The target is a DUF1844 domain-containing protein.

Target sequence: MAEPPEEAFRITDRRRREDDAPPGRDAAPPTQVPPPPDVLPPPTTSPQPSLVDLFMMLASEAVVALGDAPDPATGQRQRVLPHAAEVIDLLLLLRAKTEGNRTVEESQILDELLYDLQLRYVRATKSAG

Starting minibinder sequence: DRPSRSELYYIIVQYRERAEMYRRLIRVVREYLRRRDPESRREAIEALERFLRSIEYFLRYVEELLRRQ

Predicted structure:
Amino acid sequence: MAEPPEEAFRITDRRRREDDAPPGRDAAPPTQVPPPPDVLPPPTTSPQPSLVDLFMMLASEAVVALGDAPDPATGQRQRVLPHAAEVIDLLLLLRAKTEGNRTVEESQILDELLYDLQLRYVRATKSAG
Amino acid sequence: DRPSRSELYYIIVQYRERAEMYRRLIRVVREYLRRRDPESRREAIEALERFLRSIEYFLRYVEELLRRQ
Repeated sequence: MAEPPEEAFRITDRRRREDDAPPGRDAAPPTQVPPPPDVLPPPTTSPQPSLVDLFMMLASEAVVALGDAPDPATGQRQRVLPHAAEVIDLLLLLRAKTEGNRTVEESQILDELLYDLQLRYVRATKSAG
Repeated sequence: DRPSRSELYYIIVQYRERAEMYRRLIRVVREYLRRRDPESRREAIEALERFLRSIEYFLRYVEELLRRQ
């Protein structure tokens, strides 16, 4: 049987794990300096939530409504698609109403969240059999 | 089955934290949109407040259930 082994397909990625893969990929300078004191909870340094925090909170709500994470209040997973759609629609509304008034980072995060949530939503509707 | 007293209490704690977080975030959005088109600002805030009110309504319902136990 001609089994072109998977190694043949891995060849394009074989350096990925070998040789402590870090070498050619030490693209980063030898930075290993995590930001300490910032490590300690920034208890007084984040007094104000941000627009990104809102996006993340709503996205989390949608993930829970999709059944992809447990509900913090009950500890159980429950899919409630109408609620998930409502939260996704709210994020879409916010994207439209903050257009032109977001940083590049805020826009990238919002777009990534919406893409992920919409993909999850489609998958959830397809499993309704 | 009906939730136990401790389950109700846990739900209340979770929903209180959630509602407070959304209240803070709505204030952030209101300020963020202060100079935007007034209609767009009103639309966004009303949608967020409606969402928060649904959370607050459920919280009050559960608090009443606990109080009656």

Every structure and binding outcome here comes from computation, and none has been measured in an experiment.

What happens when the binder's second helix takes the replacement Glu43Asn? The modelled interaction gets much weaker. Glu43 lies against the target's Lys97 and forms a salt bridge with it, whereas the shorter, neutral asparagine makes no lasting contact. The binder also shifts: its Tyr10 and Ile11 leave target Ala73, and its Arg18 loses a salt bridge to target Glu61. The charge pair at position 43 may therefore help position the whole binder.

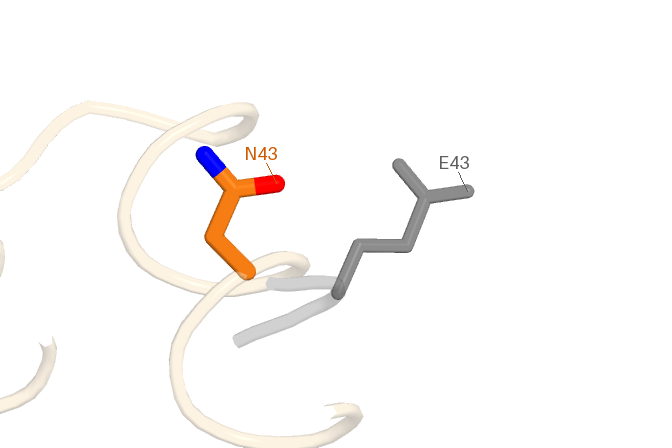
Glu43Asn, with the old side chain gray and the new one orange; target residues, blue in close-ups, are too distant to appear here. Each close-up shows one of several predicted models, with close polar atoms joined by dashes; some don't hold up in repeat predictions, and the text doesn't count them.

How does Tyr22Asn, in the first helix, compare with the starting design? It weakens the modelled interaction sharply. Tyr22 rests its ring on the target's Leu54, Met57 and Leu58 and hydrogen bonds to the backbone of that methionine. The variant cannot be placed reliably, but a small polar side chain is probably poor cover for this hydrophobic patch.

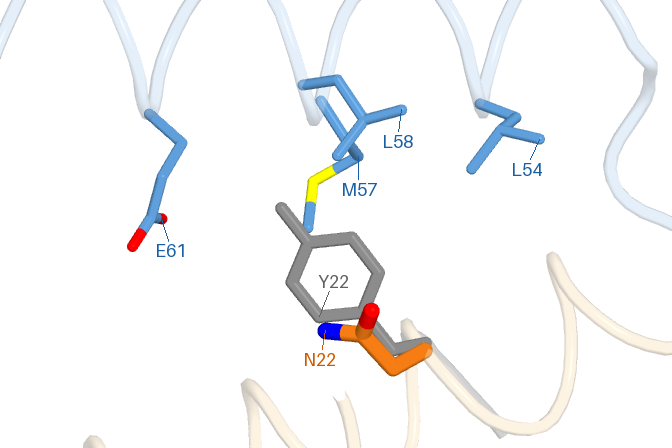
Tyr22Asn overlaid on the earlier pose, with target Leu54, Met57, Leu58 and Glu61.

What about Arg24Phe together with Leu48Met? The modelled interaction is far weaker, and the binder's position is uncertain. In the first helix, Arg24 touches target Pro49 and hydrogen bonds to the backbone of target Pro47, a bond phenylalanine's side chain cannot make. In the second, Leu48 nestles against target Leu54, Leu90 and Leu94, where a more flexible methionine might fit less well. Either replacement could be responsible.

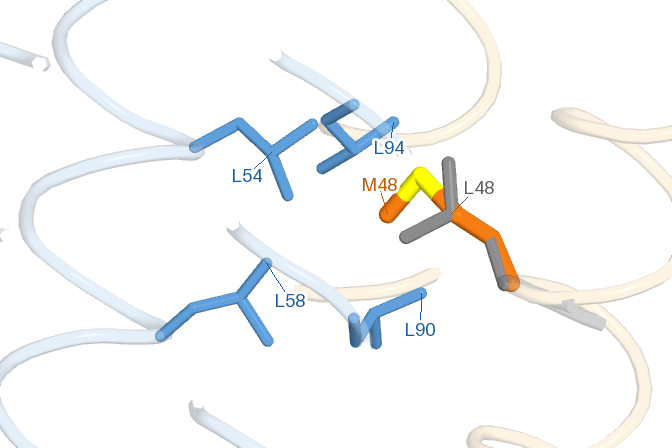
Leu48Met overlaid on the earlier pose, with target Leu54, Leu58, Leu90 and Leu94.

What comes of pairing Arg36Leu with Glu43Asp? The result is a much weaker modelled interaction. From the binder's loop, Arg36 hydrogen bonds to the target backbone at Lys97 and Glu99 and touches target Asn101; leucine keeps only the Asn101 contact. Asp43 preserves the packing and salt bridge with target Lys97. The lost hydrogen bonds are a plausible cause, although the pose shifts and the shorter acid may contribute too.

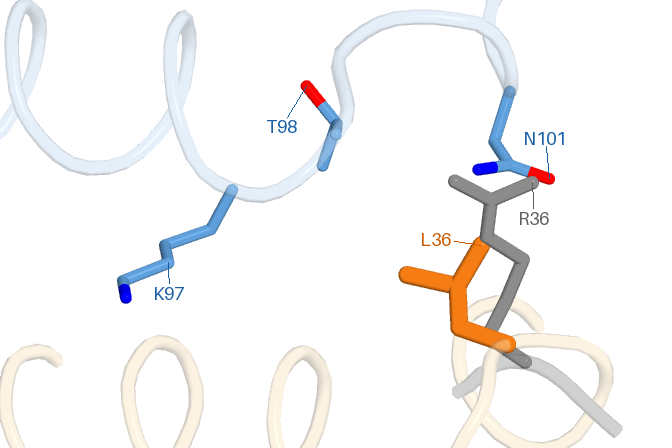
Arg36Leu beside target Lys97, Thr98 and Asn101.

How does the first helix respond to Arg18His and Leu25Phe? The modelled interaction gets weaker. Arg18 forms a salt bridge with target Glu61, and Leu25 fits among target Pro49, Asp53, Leu54 and Met57. The variant sits in a different pose, where neither new residue holds a contact. Histidine is shorter than arginine and mostly uncharged, while phenylalanine is bulkier than leucine, so lost charge, crowding or both may be at work.

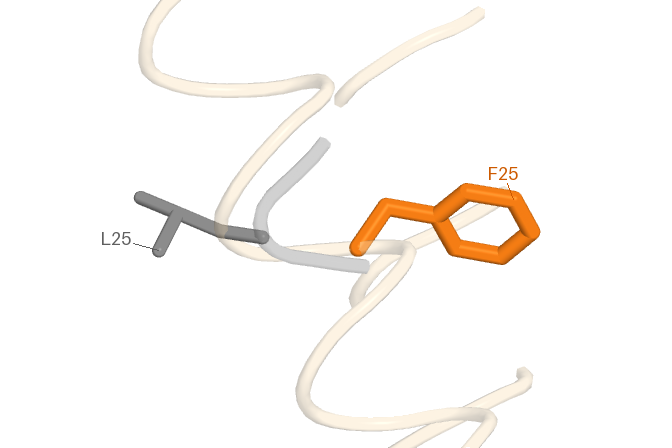
Leu25Phe in the variant's pose, with no target residue near enough to draw.

What does Ser40Asp do in the second helix? It makes the modelled interaction stronger. Serine already touches target Lys97, and aspartate keeps that contact while adding a salt bridge. Giving the positive lysine another acidic partner, alongside binder Glu43, likely explains the gain. This variant becomes the parent sequence, the design on which further replacements are made and against which they are judged.

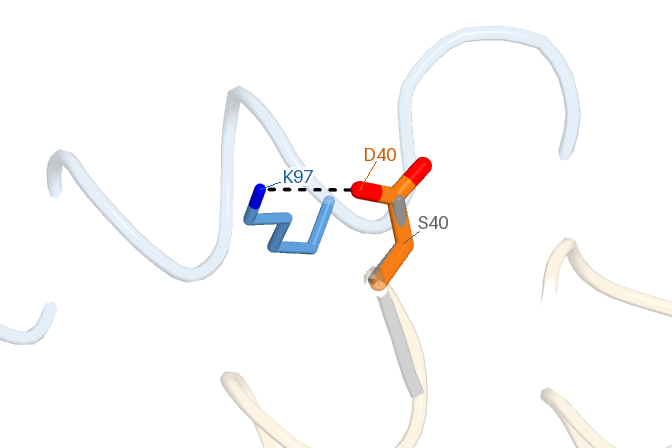
Ser40Asp beside target Lys97.

Where do Leu33Ile and Phe58Met take this parent sequence? They lead to a far weaker modelled interaction. Leu33, in the first helix, only grazes target Lys97, Thr98 and Asn101, and isoleucine still brushes Lys97 and Thr98. Position 58, in the second helix, has no stable contact before or after. As the pose shifts, binder Tyr22 loses a hydrogen bond to target Glu61 and binder Glu43 meets target Leu93, changes that hardly explain so large a loss.

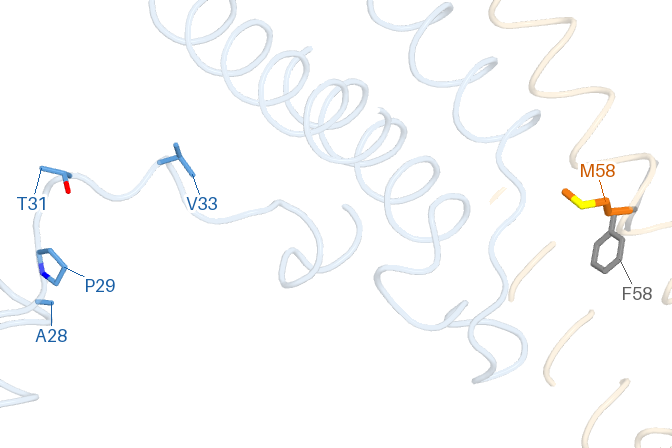
Phe58Met with target Ala28, Pro29, Thr31 and Val33.

What if Tyr15Met is combined with Leu33Ser? The modelled interaction weakens greatly, and no dependable pose emerges. Both positions are in the first helix. In the parent sequence, Tyr15 has no persistent target contact and Leu33 only glancing ones, so the contacts offer little explanation. Serine favors helices less than leucine does, which could matter, but this pair does not isolate its effect.

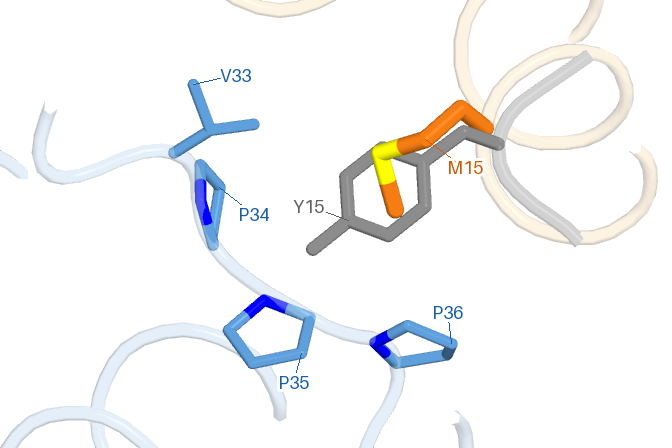
Tyr15Met overlaid on the earlier pose, with target Val33, Pro34, Pro35 and Pro36.

What is the effect of Arg35Asp, a charge reversal in the loop? The modelled interaction stays about the same. Neither side chain engages the target consistently, which may be why both charges are tolerated. The neighboring binder Arg36 loses its hydrogen bond to the backbone of target Lys97 at no evident cost. The parent sequence keeps Arg35.

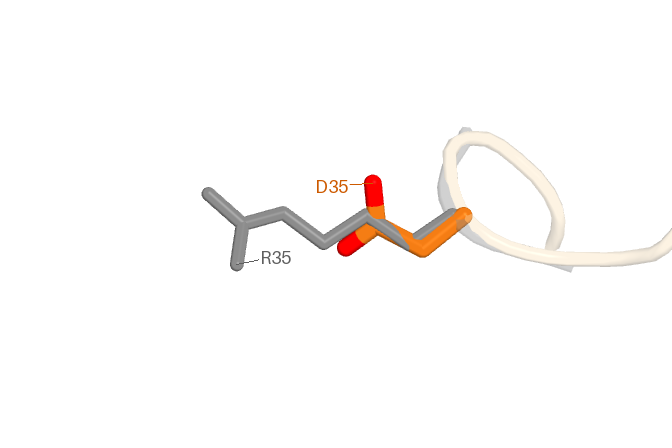
Arg35Asp, with no target residue within drawing range.

How does Ser54Glu fare in the second helix? There is little change in the modelled interaction, and the replacement is not kept. Serine has no regular partner, while glutamate reaches target Phe9 but also approaches the negative charge of target Glu86. The pose shifts, bringing binder Arg18 against target Met57. Added packing and charge repulsion may roughly cancel.

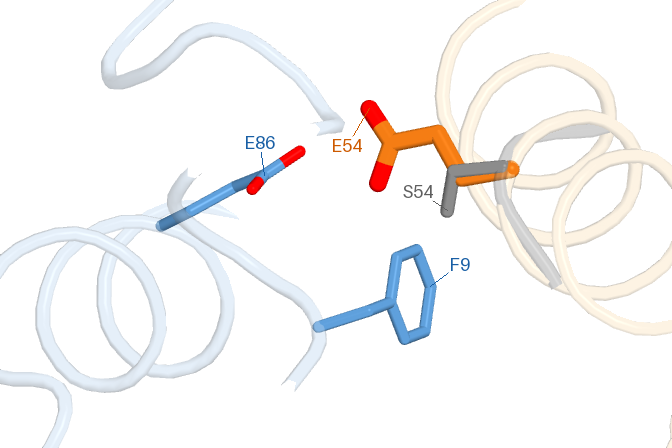
Ser54Glu with target Phe9 and Glu86.

What follows from Glu43Arg? The modelled interaction becomes much weaker. The variant has no trustworthy pose, but it puts a positive side chain where glutamate paired with target Lys97. Together with Glu43Asn, this suggests that the negative charge matters here, even with binder Asp40 now serving the same lysine.

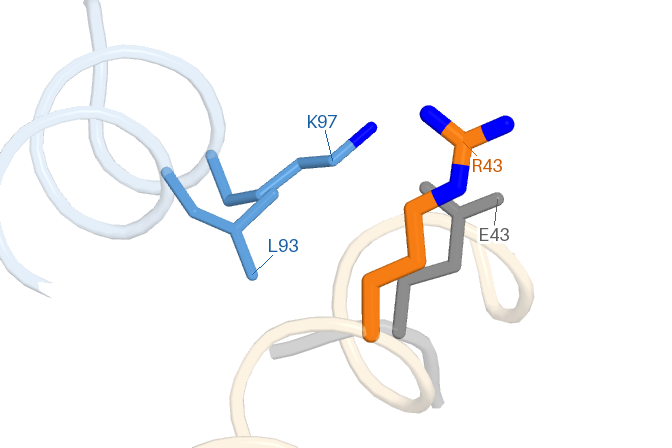
Glu43Arg overlaid on the earlier pose, with target Leu93 and Lys97.

What about Glu7Ile, early in the first helix? This variant has a weaker modelled interaction. Neither residue maintains contact with the target. Farther along, binder Tyr32 gives up a hydrogen bond to the backbone of target Asn101 and instead bonds to that residue through its own backbone. The contacts give no clear reason for the decline.

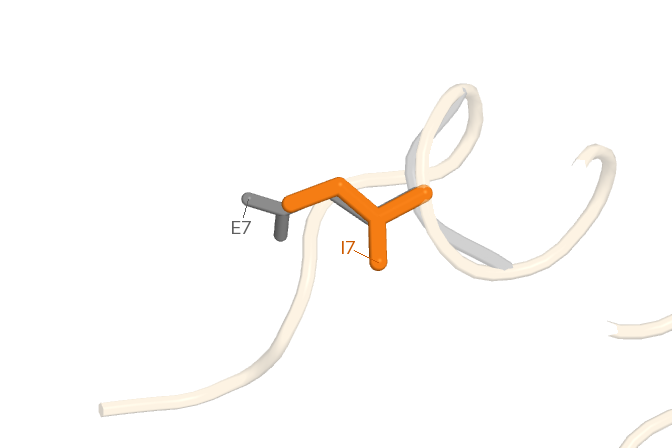
Glu7Ile, with no target residue close enough to show.

How do Ala44Glu and Phe51Trp affect the second helix's fit? They leave the modelled interaction far weaker, with the binder's placement unresolved. Ala44 touches target Lys97, and Phe51 lies against target Leu58, Glu61, Val87 and Leu90. Tryptophan may be too large for that mostly hydrophobic site, or glutamate may fit poorly in alanine's space despite the nearby positive charge. The two effects cannot be separated.

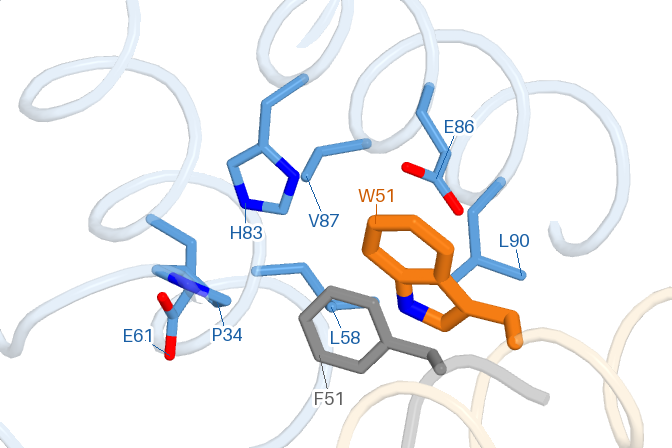
Phe51Trp overlaid on the earlier pose, with target Pro34, Leu58, Glu61, His83, Glu86, Val87 and Leu90.

What happens with Tyr32His, late in the first helix? The modelled interaction gets stronger. Like tyrosine, histidine touches target Leu51 and Asn101 and hydrogen bonds to the asparagine's backbone. In a shifted pose, it also bonds to that asparagine's side chain, and its own backbone joins the network. The smaller ring, able to donate and accept hydrogen bonds, seems to suit this polar target loop, even though binder Arg36 loses its bond to the backbone of target Lys97. His32 joins Asp40 in the parent sequence.

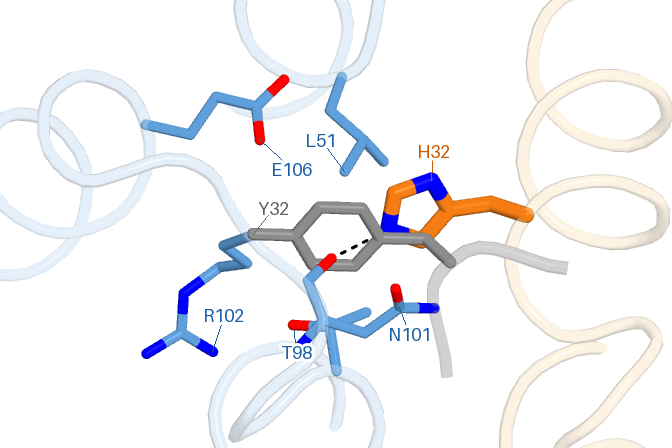
Tyr32His with target Leu51, Thr98, Asn101, Arg102 and Glu106.

What do Gln14Val and Ala44Val, one in each helix, do together? They strengthen the modelled interaction. Val14 touches target Ala73 as glutamine did, while Val44 keeps alanine's contact with target Lys97 and also reaches target Leu93. The pose shifts: binder Glu43 now rests on target Leu93 instead of Lys97, keeping its salt bridge, and binder Leu33 and Leu48 leave target Thr98 and Leu94, respectively. Better hydrophobic packing is a reasonable explanation, though neither valine can be credited alone. Both enter the parent sequence.

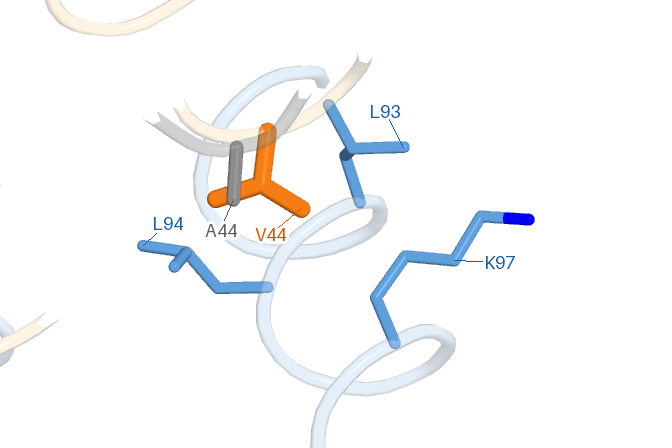
Ala44Val with target Leu93, Leu94 and Lys97.

How does Val28Ile play out in the first helix? The modelled interaction weakens. Both side chains sit against target Pro49, so the extra carbon brings no new partner. Valine may simply fit the proline ring better, but the contacts do not settle the matter.

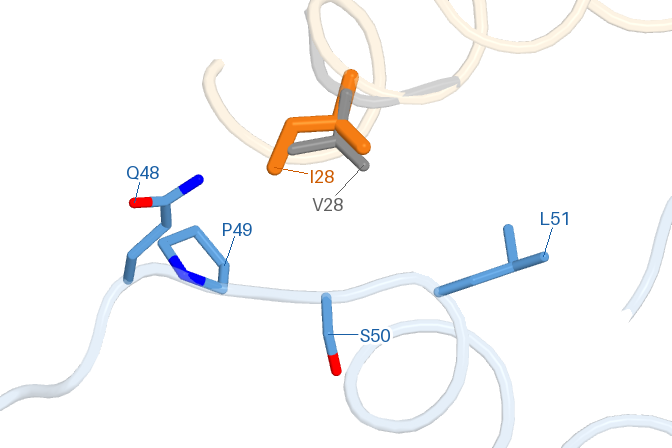
Val28Ile with target Gln48, Pro49, Ser50 and Leu51.

And Glu31Tyr, a turn farther along that helix? A much weaker modelled interaction results. Position 31 has no firm target contact in either form, yet the binder moves. Its Ile11, Met21 and Tyr22 lose contact with target Thr74, Pro49 and Leu54, respectively, while its Leu25 gains target Met57 and its Val44 gains target Leu94. The effect appears indirect, and the reason for the movement is unclear.

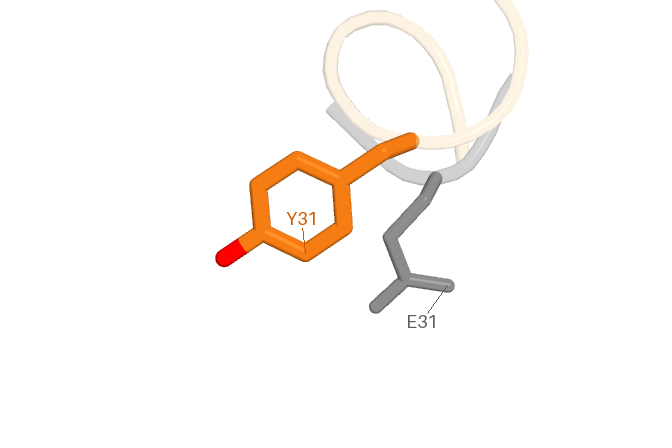
Glu31Tyr, with no target residue near enough to appear.

What does Tyr57Glu change in the second helix? The modelled interaction is essentially unchanged. Although the pose shifts, neither the ring nor the acid has a lasting target partner, which probably explains the tolerance. The parent sequence retains Tyr57.

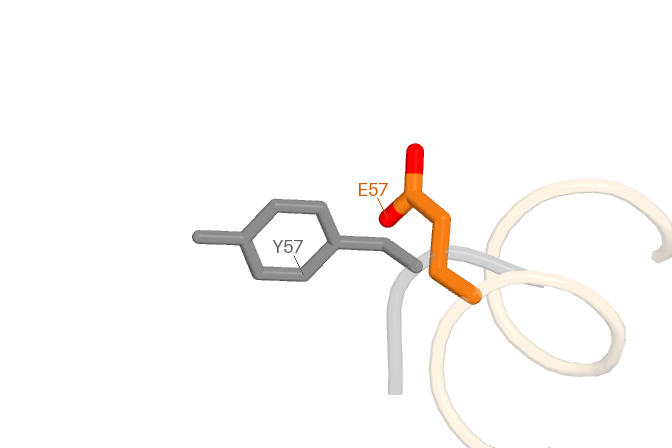
Tyr57Glu, with the target too distant to draw.

How does Tyr10His, in the first helix, compare? The modelled interaction holds about level. Histidine preserves tyrosine's contact with target Ala73 and adds a hydrogen bond to the backbone of target Pro72. A new hydrogen bond often just replaces one with water, which may be why it brings no clear gain here. Tyr10 stays.

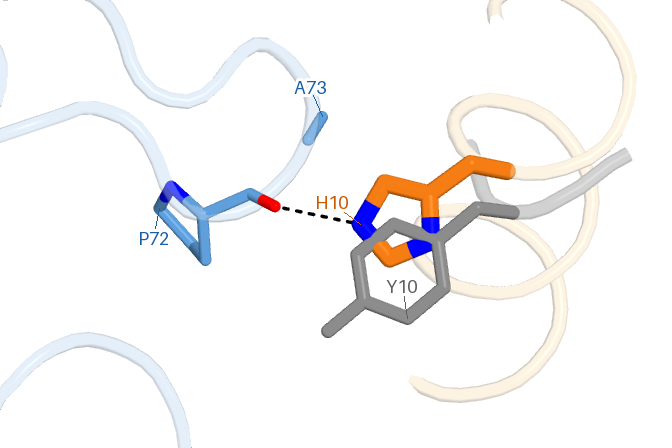
Tyr10His with target Pro72 and Ala73.

The best design overall carries Gln14Val, Tyr32His, Ser40Asp and Ala44Val. Its modelled interaction is much stronger than the starting design's, and its interface is predicted with confidence.

Final sequence: DRPSRSELYYIIVVYRERAEMYRRLIRVVREHLRRRDPEDRREVIEALERFLRSIEYFLRYVEELLRRQ

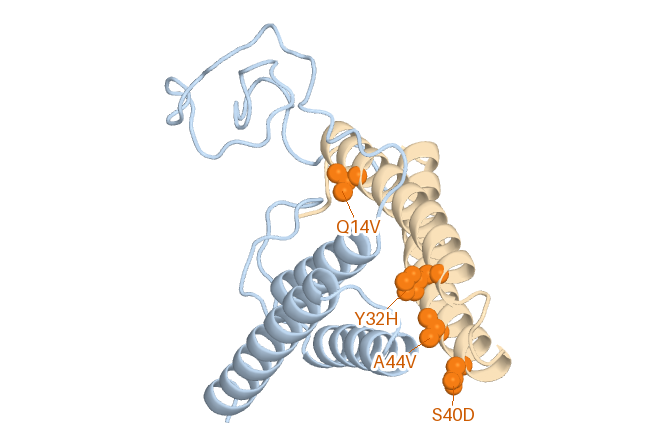
The final complex, with the target pale blue, the binder pale orange and the side chains that differ from the start as orange spheres.

Against this target, the predictions favor a hydrophobic center bordered by well-matched polar groups. The binder's Met21, Tyr22, Leu25, Leu48 and Phe51 cover the target's helical surface around Leu54, Met57, Leu58, Val87 and Leu90. Binder Arg18 pairs with target Glu61, binder Arg24 and Val28 meet the target loop at Pro49, and binder positions 10, 11, 14 and 15 gather around target Ala73. The clearest preferences are acidic side chains at binder positions 40 and 43, facing target Lys97, and histidine at 32, hydrogen bonding with target Asn101. Compact valines at 14 and 44 are favored as a pair.

The predictions argue against removing or reversing the charge at binder position 43, trading Tyr22 for a small polar residue, or enlarging Val28. They also favor keeping the binder's arginines at 18, 24 and 36, leucines at 25, 33 and 48, and phenylalanine at 51, although that evidence comes only from paired replacements. Even positions without a direct contact deserve care: acids are tolerated at binder positions 35 and 57, but replacing Glu7 or Glu31 with a more hydrophobic residue weakens the modelled interaction.